# Designing a minibinder against a Nudix hydrolase domain-containing protein, substitution by substitution

The target is a Nudix hydrolase domain-containing protein from the FCB group, and the sequence shown may be only one domain of it.

Target: MTGPFSVEDGTGRKRNSCKAVVVSEGRVLLTVNRDHLGDFYLLPGGGQKFGETVIQAMVREVIEETGWLVEPGRLVLVRDYLGANHQFARWESDVHQTEIVFMAKPLEQVDSPPEHDAWQTGVEWVSPERIASLRIYPDALRSILPGLIRGDYGGPVYIGDVN

Starting binder, 92 residues: MLTLEDILKAIYLVARRAIERFERKGYEVIDLEIVKLRITFDEDDGEWYVAILLKFTVRNPNGEIKEKRYRFYYIQADDEDELEFVMVRSWR

Every structure and every outcome below is a structure prediction model's opinion of the interface; none of it was measured in a lab.

## 1. F85T

This trial replaces Phe85, on the binder's fourth strand, with Thr. The substitution is computed to be neutral, so the parent stays as it is, with Phe85. Neither version gives a pose clear enough to say what residue 85 touches on the target. Swapping a large aromatic ring for a small polar side chain is a drastic change, but with no reliable interface to read, the contacts can't explain why it makes no difference. The result says little about the position itself.

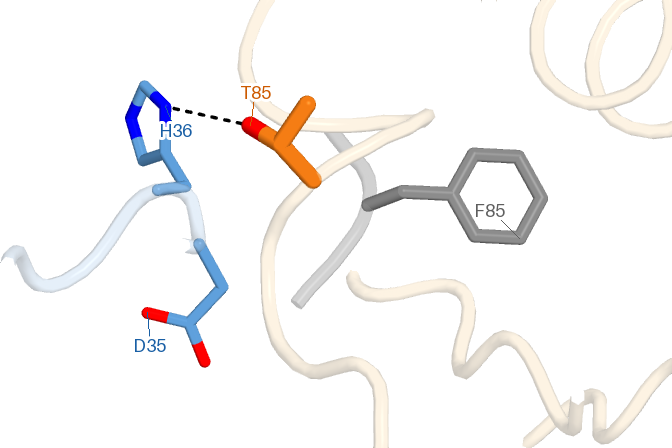
F85T on the binder, with the old side chain in gray, the new one in orange, and target residues Asp35 and His36 in blue. In every panel, a dashed line is a polar contact in that particular model; some don't hold up in repeat predictions, and the text doesn't count them.

## 2. K66Y, K68H, Y70F and R92H

Four substitutions arrive together: three on strand 3 (K66Y, K68H, Y70F) and one at the C-terminal residue (R92H). Together they are computed to be favorable, and all four are carried into the new parent. The old parent had no readable pose, so there are no earlier contacts to compare; the new one does have them. The binder's His68 side chain hydrogen-bonds to the backbone of the target's His116 and packs against that residue. Phe70 lies against the target's Asp117, Ala118 and Trp119. His92 uses its own backbone to hydrogen-bond to the target's Arg15, and packs on Glu61. Tyr66 has no lasting contact yet. Removing two lysines and an arginine also makes the binder less positive, but nothing here separates the four, so the gain belongs to the set.

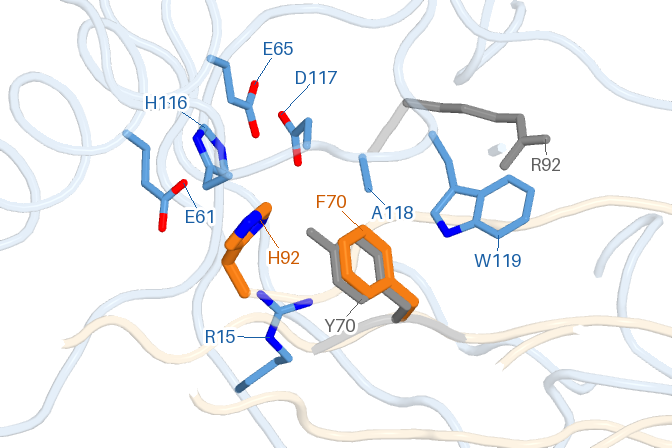
R92H and Y70F on the binder, with target residues Arg15, Glu61, Glu65, His116, Asp117, Ala118 and Trp119.

## 3. A51K

Here Ala51, in the middle of strand 2, becomes Lys. Predicted affinity falls, and the parent keeps Ala51. In the parent, this small methyl side chain rests against the target's Trp91. With Lys, the model no longer settles on a pose it trusts, so no replacement contact can be named. The likely reason is size: Lys is far bulkier than Ala, and the space beside Trp91 may not admit it.

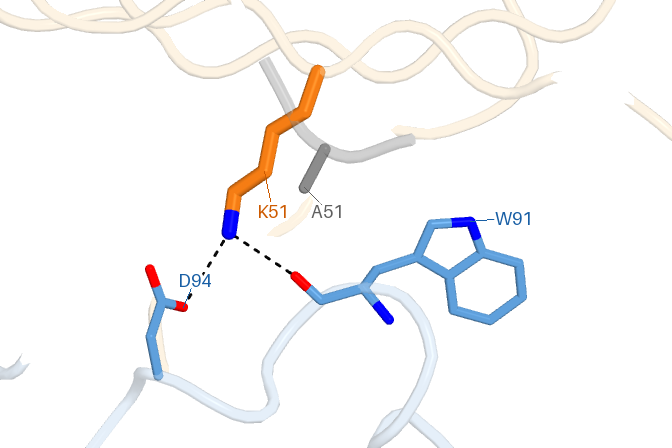
A51K on the binder, with target residues Trp91 and Asp94.

## 4. R38S, A51V, R89G and H92L

This trial changes four places at once: Arg38 on strand 1, Ala51 on strand 2, Arg89 on strand 4 and His92 at the C-terminus. The combination is computed to be unfavorable, and none of it is kept. In the parent, Arg38 hydrogen-bonds to the target's Ser93 and packs on Asp94, while Arg89 forms a salt bridge with Glu92. Ala51 sits on Trp91, and His92 makes its backbone hydrogen bond to Arg15. The variant has no dependable pose in which to look for any of these. Two of the substitutions remove a positive charge that faces acidic target residues, which probably hurts, though the trial can't say which of the four matters most.

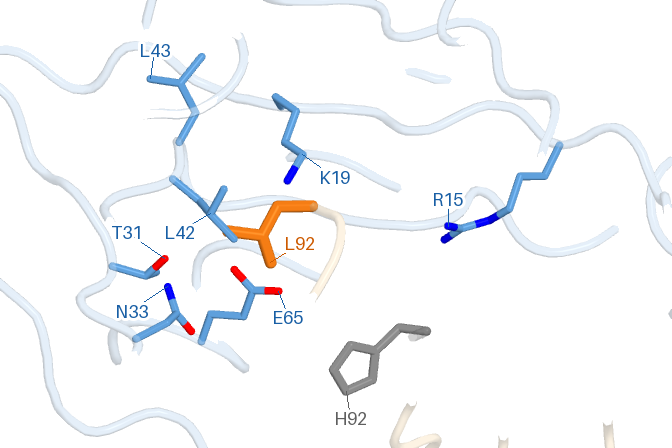
H92L on the binder, with target residues Arg15, Lys19, Thr31, Asn33, Leu42, Leu43 and Glu65.

## 5. F22M

Phe22, on the binder's first helix, is exchanged for Met. Predicted affinity falls by a large margin, so Phe22 stays in the parent. There, its ring packs on the target's Ala118. The Met version yields no trustworthy pose, and that contact can't be found again. Met is also hydrophobic, so greasiness alone doesn't seem to be enough; the loss of the flat aromatic ring is the plausible culprit.

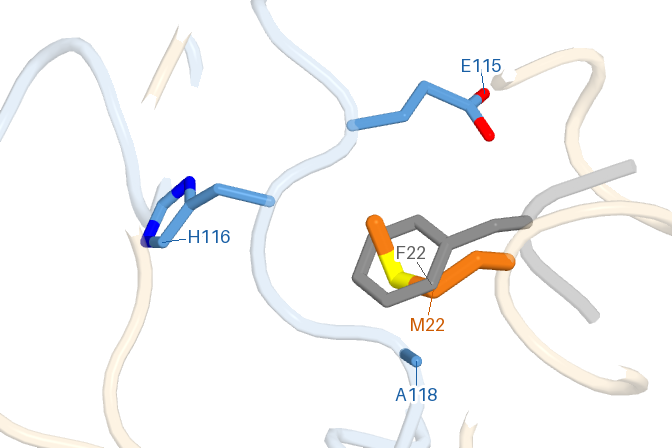
F22M on the binder, with target residues Glu115, His116 and Ala118.

## 6. Y27F, K36L, Y49D and A51E

Four more substitutions come as a group: Y27F in the loop after helix 1, K36L on strand 1, and Y49D and A51E on strand 2. The group is computed to be strongly unfavorable, and the parent is unchanged. In the parent, the Tyr27 side chain hydrogen-bonds to the backbone of the target's Glu115 and packs on that residue. Lys36 forms a salt bridge with Asp94, Tyr49 packs on Arg90 and Trp91, and Ala51 also touches Trp91. The variant's interface is too uncertain to show what is left. Losing a hydroxyl, a positive charge and an aromatic ring in one step offers several likely causes, and the trial doesn't divide the blame.

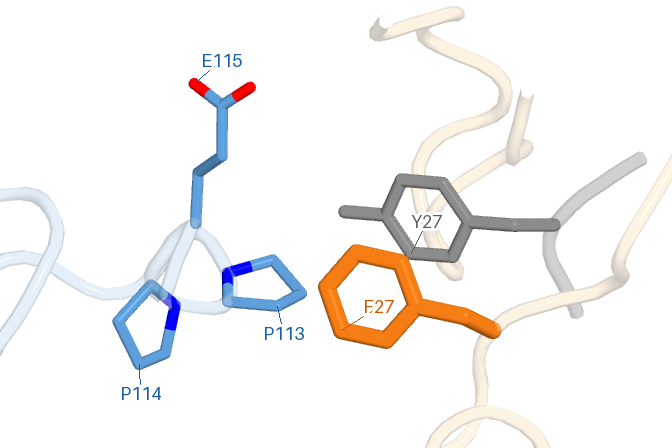
Y27F on the binder, with target residues Pro113, Pro114 and Glu115.

## 7. Y73A

Tyr73, on strand 3, is cut back to Ala. Predicted affinity drops steeply, and Tyr73 remains. In the parent it packs on the target's Trp91 and Glu92 and hydrogen-bonds to Glu92. Ala can offer neither the ring nor the hydroxyl, and the model finds no firm pose without them. This trial removes both features at once, so it can't tell which one counts for more.

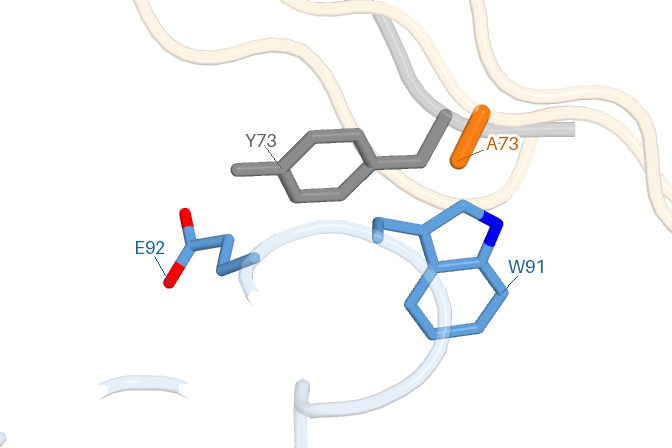
Y73A on the binder, with target residues Trp91 and Glu92.

## 8. V86R

On strand 4, Val86 becomes Arg. The substitution is computed to be unfavorable, and the parent keeps Val86. That residue's backbone hydrogen-bonds to the target's His36, while its compact side chain packs on His36 and Trp91. With Arg, no reliable pose remains. The much larger side chain may simply not fit where Val does.

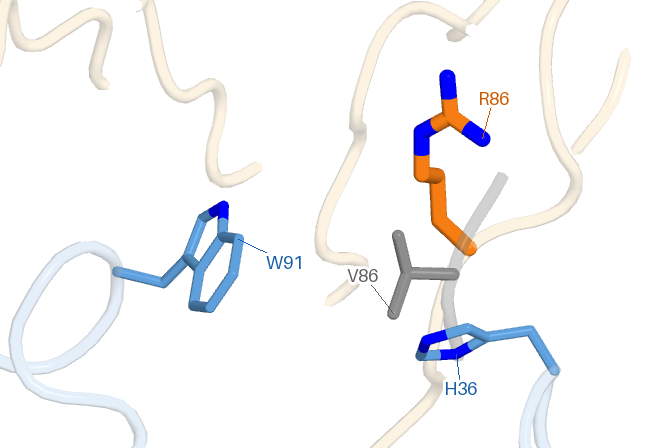
V86R on the binder, with target residues His36 and Trp91.

## 9. F70I

Phe70 on strand 3, one of the residues brought in by trial 2, is changed to Ile. Predicted affinity holds level, and without a gain the parent keeps Phe70. The contacts do change: Phe packs on the target's Asp117, Ala118 and Trp119, whereas Ile only grazes Ala118 and Trp119. Ile is still hydrophobic, which may be why the thinner contact costs nothing in the prediction.

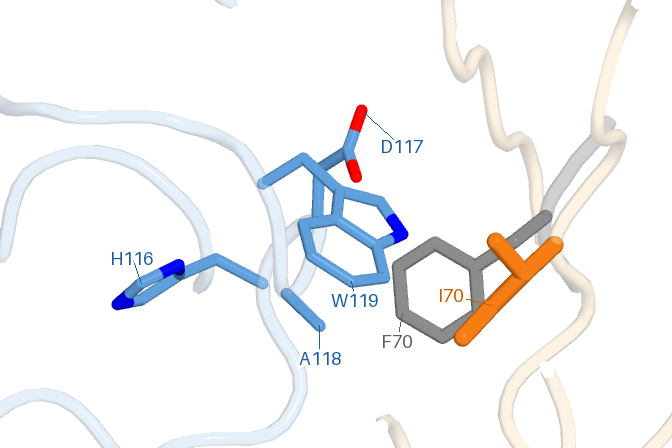
F70I on the binder, with target residues His116, Asp117, Ala118 and Trp119.

## 10. F22Y

Position 22 on helix 1 is tried again, this time from Phe to Tyr. The substitution is computed to be favorable, and Tyr22 joins the parent. The ring still packs on the target's Ala118 and now reaches Asp117 as well. Other contacts shift too. The Lys25 side chain gains a hydrogen bond to the backbone of Gln120, Tyr66 now packs on Glu115, and His68 hydrogen-bonds to Glu115. In exchange, Arg21 loses its hydrogen bond to the backbone of Ala118, and Met87 no longer packs on Phe40. Tyr keeps the aromatic ring and adds a polar hydroxyl, which probably suits a surface that mixes Ala118 with the acidic Asp117.

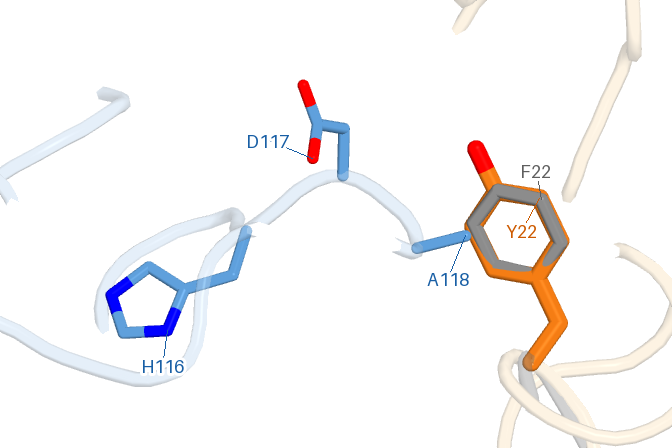
F22Y on the binder, with target residues His116, Asp117 and Ala118.

## 11. Y73F

This trial returns to Tyr73 and takes away only its hydroxyl, giving Phe. Predicted affinity falls sharply, and Tyr73 stays. The parent's Tyr packs on the target's Trp91 and Glu92 and hydrogen-bonds to Glu92; Phe could keep the packing but not the bond. The variant has no pose worth reading. Since the ring is still there, the lost hydrogen bond to Glu92 is the likeliest reason.

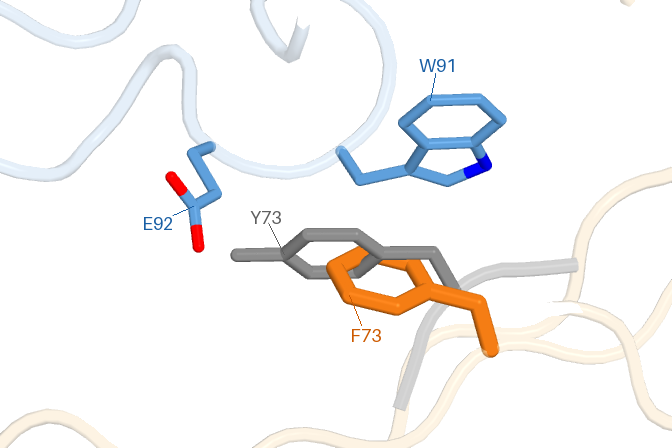
Y73F on the binder, with target residues Trp91 and Glu92.

## 12. F85I

Phe85 on strand 4 is tested again, now as Ile and in a parent with a readable interface. The substitution is computed to be unfavorable, so Phe85 remains. Phe packs on the target's His36, and Ile has no lasting contact there. Elsewhere, Arg38 gains a salt bridge with Asp94, while Arg17 stops packing on Trp119. The aromatic ring probably covers His36 better than the branched Ile does.

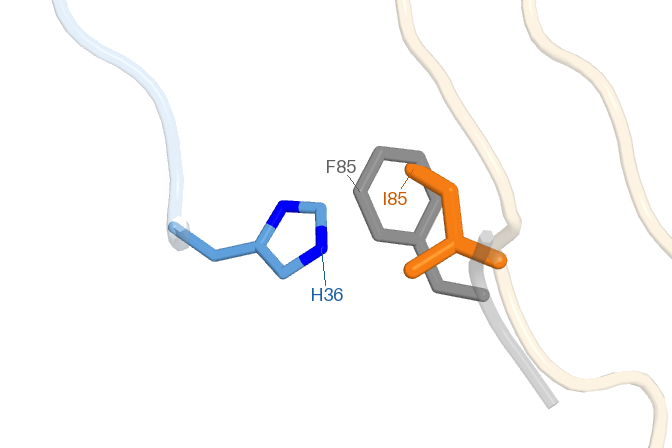
F85I on the binder, with target residue His36.

## 13. Y22L

The newly adopted Tyr22 is replaced by Leu. Predicted affinity falls heavily, and Tyr22 is retained. The parent's Tyr packs on the target's Asp117 and Ala118; with Leu, the model offers no pose to rely on. As with Met earlier, the substitute is hydrophobic but lacks a ring, which again suggests that this spot calls for an aromatic residue.

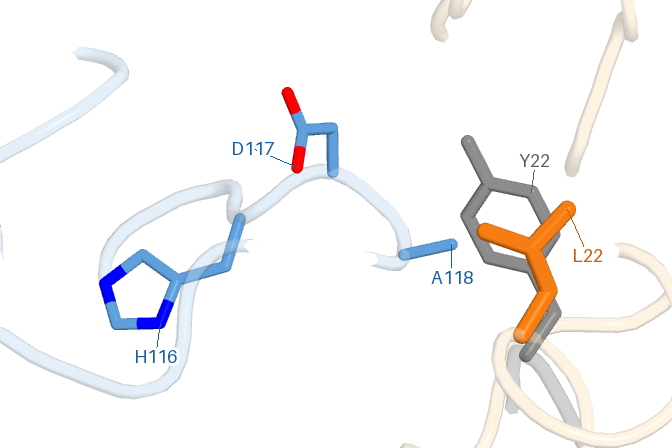
Y22L on the binder, with target residues His116, Asp117 and Ala118.

## 14. V35I

Val35, on strand 1, is enlarged by a single carbon to Ile. The substitution is computed to be unfavorable, and the parent keeps Val35. Val packs on the target's Asp9, a contact that Ile doesn't hold steadily. The two side chains are chemically alike, so the small increase in size is the only obvious suspect.

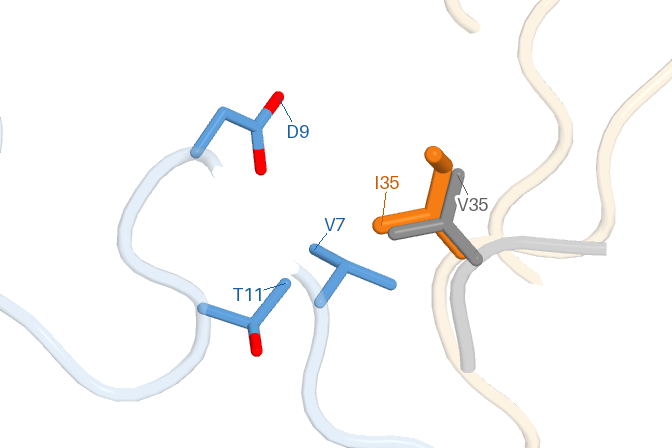
V35I on the binder, with target residues Val7, Asp9 and Thr11.

## 15. R38S, Y73F, Y74K and V86L

Four substitutions are combined: R38S on strand 1, Y73F and Y74K on strand 3, and V86L on strand 4. Predicted affinity falls a long way, and all four are dropped. This time the contacts can be followed. Ser38 loses the hydrogen bond to the target's Ser93. Phe73 still packs on Trp91 and Glu92, but without the hydrogen bond to Glu92. Lys74 gives up the backbone hydrogen bond to Trp91 that Tyr74 made. Leu86 moves its packing to Phe88 and loses the backbone hydrogen bond to His36. Salt bridges from Asp45 to Arg90 and from Arg89 to Glu92 vanish as well. Fewer polar and charged contacts probably explain the drop, but no single substitution can be held responsible.

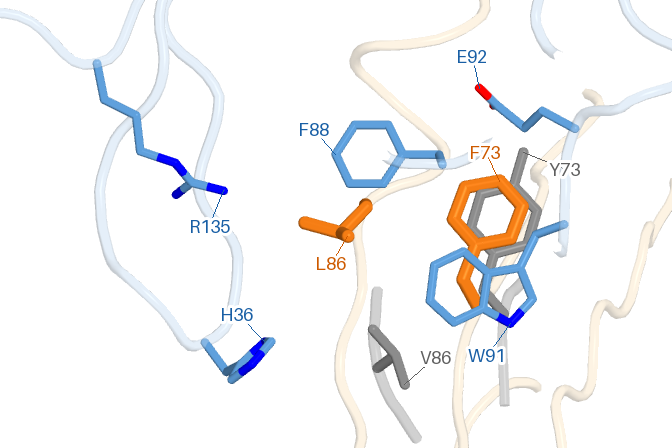
Y73F and V86L on the binder, with target residues His36, Phe88, Trp91, Glu92 and Arg135.

## 16. V86M

Val86 on strand 4 is changed by itself to Met. The substitution is computed to be highly unfavorable, and Val86 stays. Met loses both the backbone hydrogen bond to the target's His36 and the packing on Trp91, leaving only a faint touch on His36. Arg38 gains a salt bridge with Asp94, but Arg71 loses its hydrogen bond to the backbone of Trp91. Met is hydrophobic like Val but longer, so size is once more the likely problem.

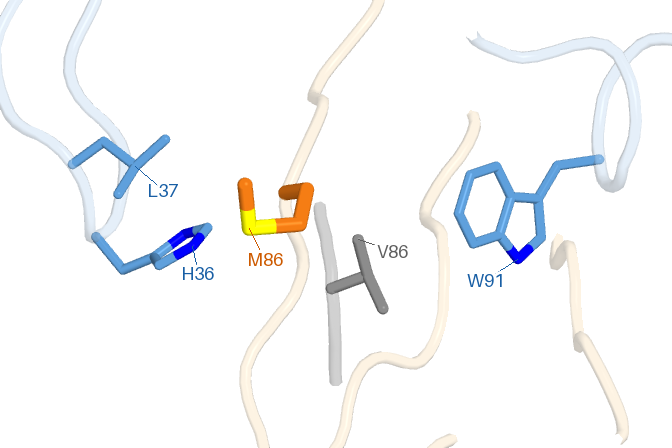
V86M on the binder, with target residues His36, Leu37 and Trp91.

## 17. R17E

Arg17, on helix 1, becomes Glu, which reverses its charge. The substitution is computed to be strongly favorable, and Glu17 enters the parent. The listed contacts hardly move: both residues pack on the target's Trp119, and the only gain is Lys25 packing on Ala118. That seems too little to account for so large a rise, so the cause remains open.

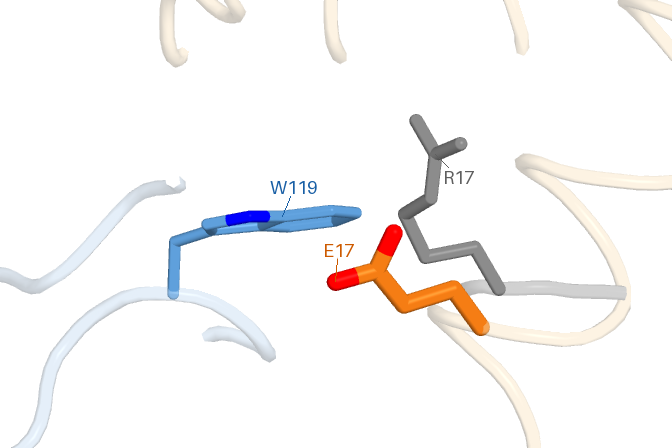
R17E on the binder, with target residue Trp119.

## The final design

The best design overall is the one from trial 17. It carries K66Y, K68H, Y70F, R92H, F22Y and R17E, and is predicted to be far better than the starting binder.

Final binder: MLTLEDILKAIYLVAREAIERYERKGYEVIDLEIVKLRITFDEDDGEWYVAILLKFTVRNPNGEIYEHRFRFYYIQADDEDELEFVMVRSWH

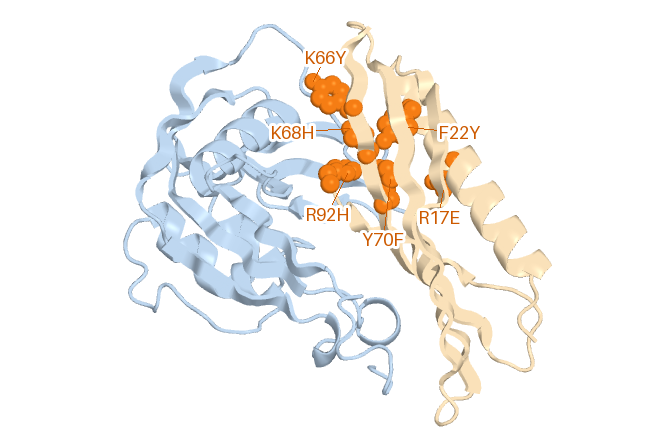
The whole final complex, with the target in pale blue, the binder in pale orange, and the side chains that differ from the start as orange spheres.

## What this target wants from a binder

The predictions favor a binder that surrounds the target's Trp91 and Glu92 with strands and covers the Asp117 to Trp119 stretch with its first helix and third strand.

Position 73 has the clearest demand. It needs Tyr, because Ala and Phe both fail badly and only Tyr can both pack on Trp91 and hydrogen-bond to Glu92. Position 22 wants an aromatic side chain: Tyr is predicted to beat Phe, while Met and Leu each fall far behind the aromatic residue they replace. Position 85 favors Phe over Ile against His36; the neutral Thr result came before there was an interface to judge.

Small side chains suit the tight places. Val is favored at 86, where Arg and Met lose alone and Leu loses in a group. Ala is favored at 51, where Lys loses alone and Val and Glu lose in groups. Val also beats Ile at 35. Position 70 is more forgiving, since Phe and Ile come out level.

Charge matters too, with less certainty. Lys36, Arg38 and Arg89 pair with the target's acidic Asp94 and Glu92, and removing them goes badly, but only ever alongside other substitutions. The same doubt covers Tyr27 and Tyr49, as well as the benefit of Tyr66, His68 and His92. At position 17, Glu is strongly favored over Arg, though the contacts don't show why.

What to avoid, then, is bulk beside Trp91 and His36, loss of the ring at 22, and loss of the hydroxyl at 73.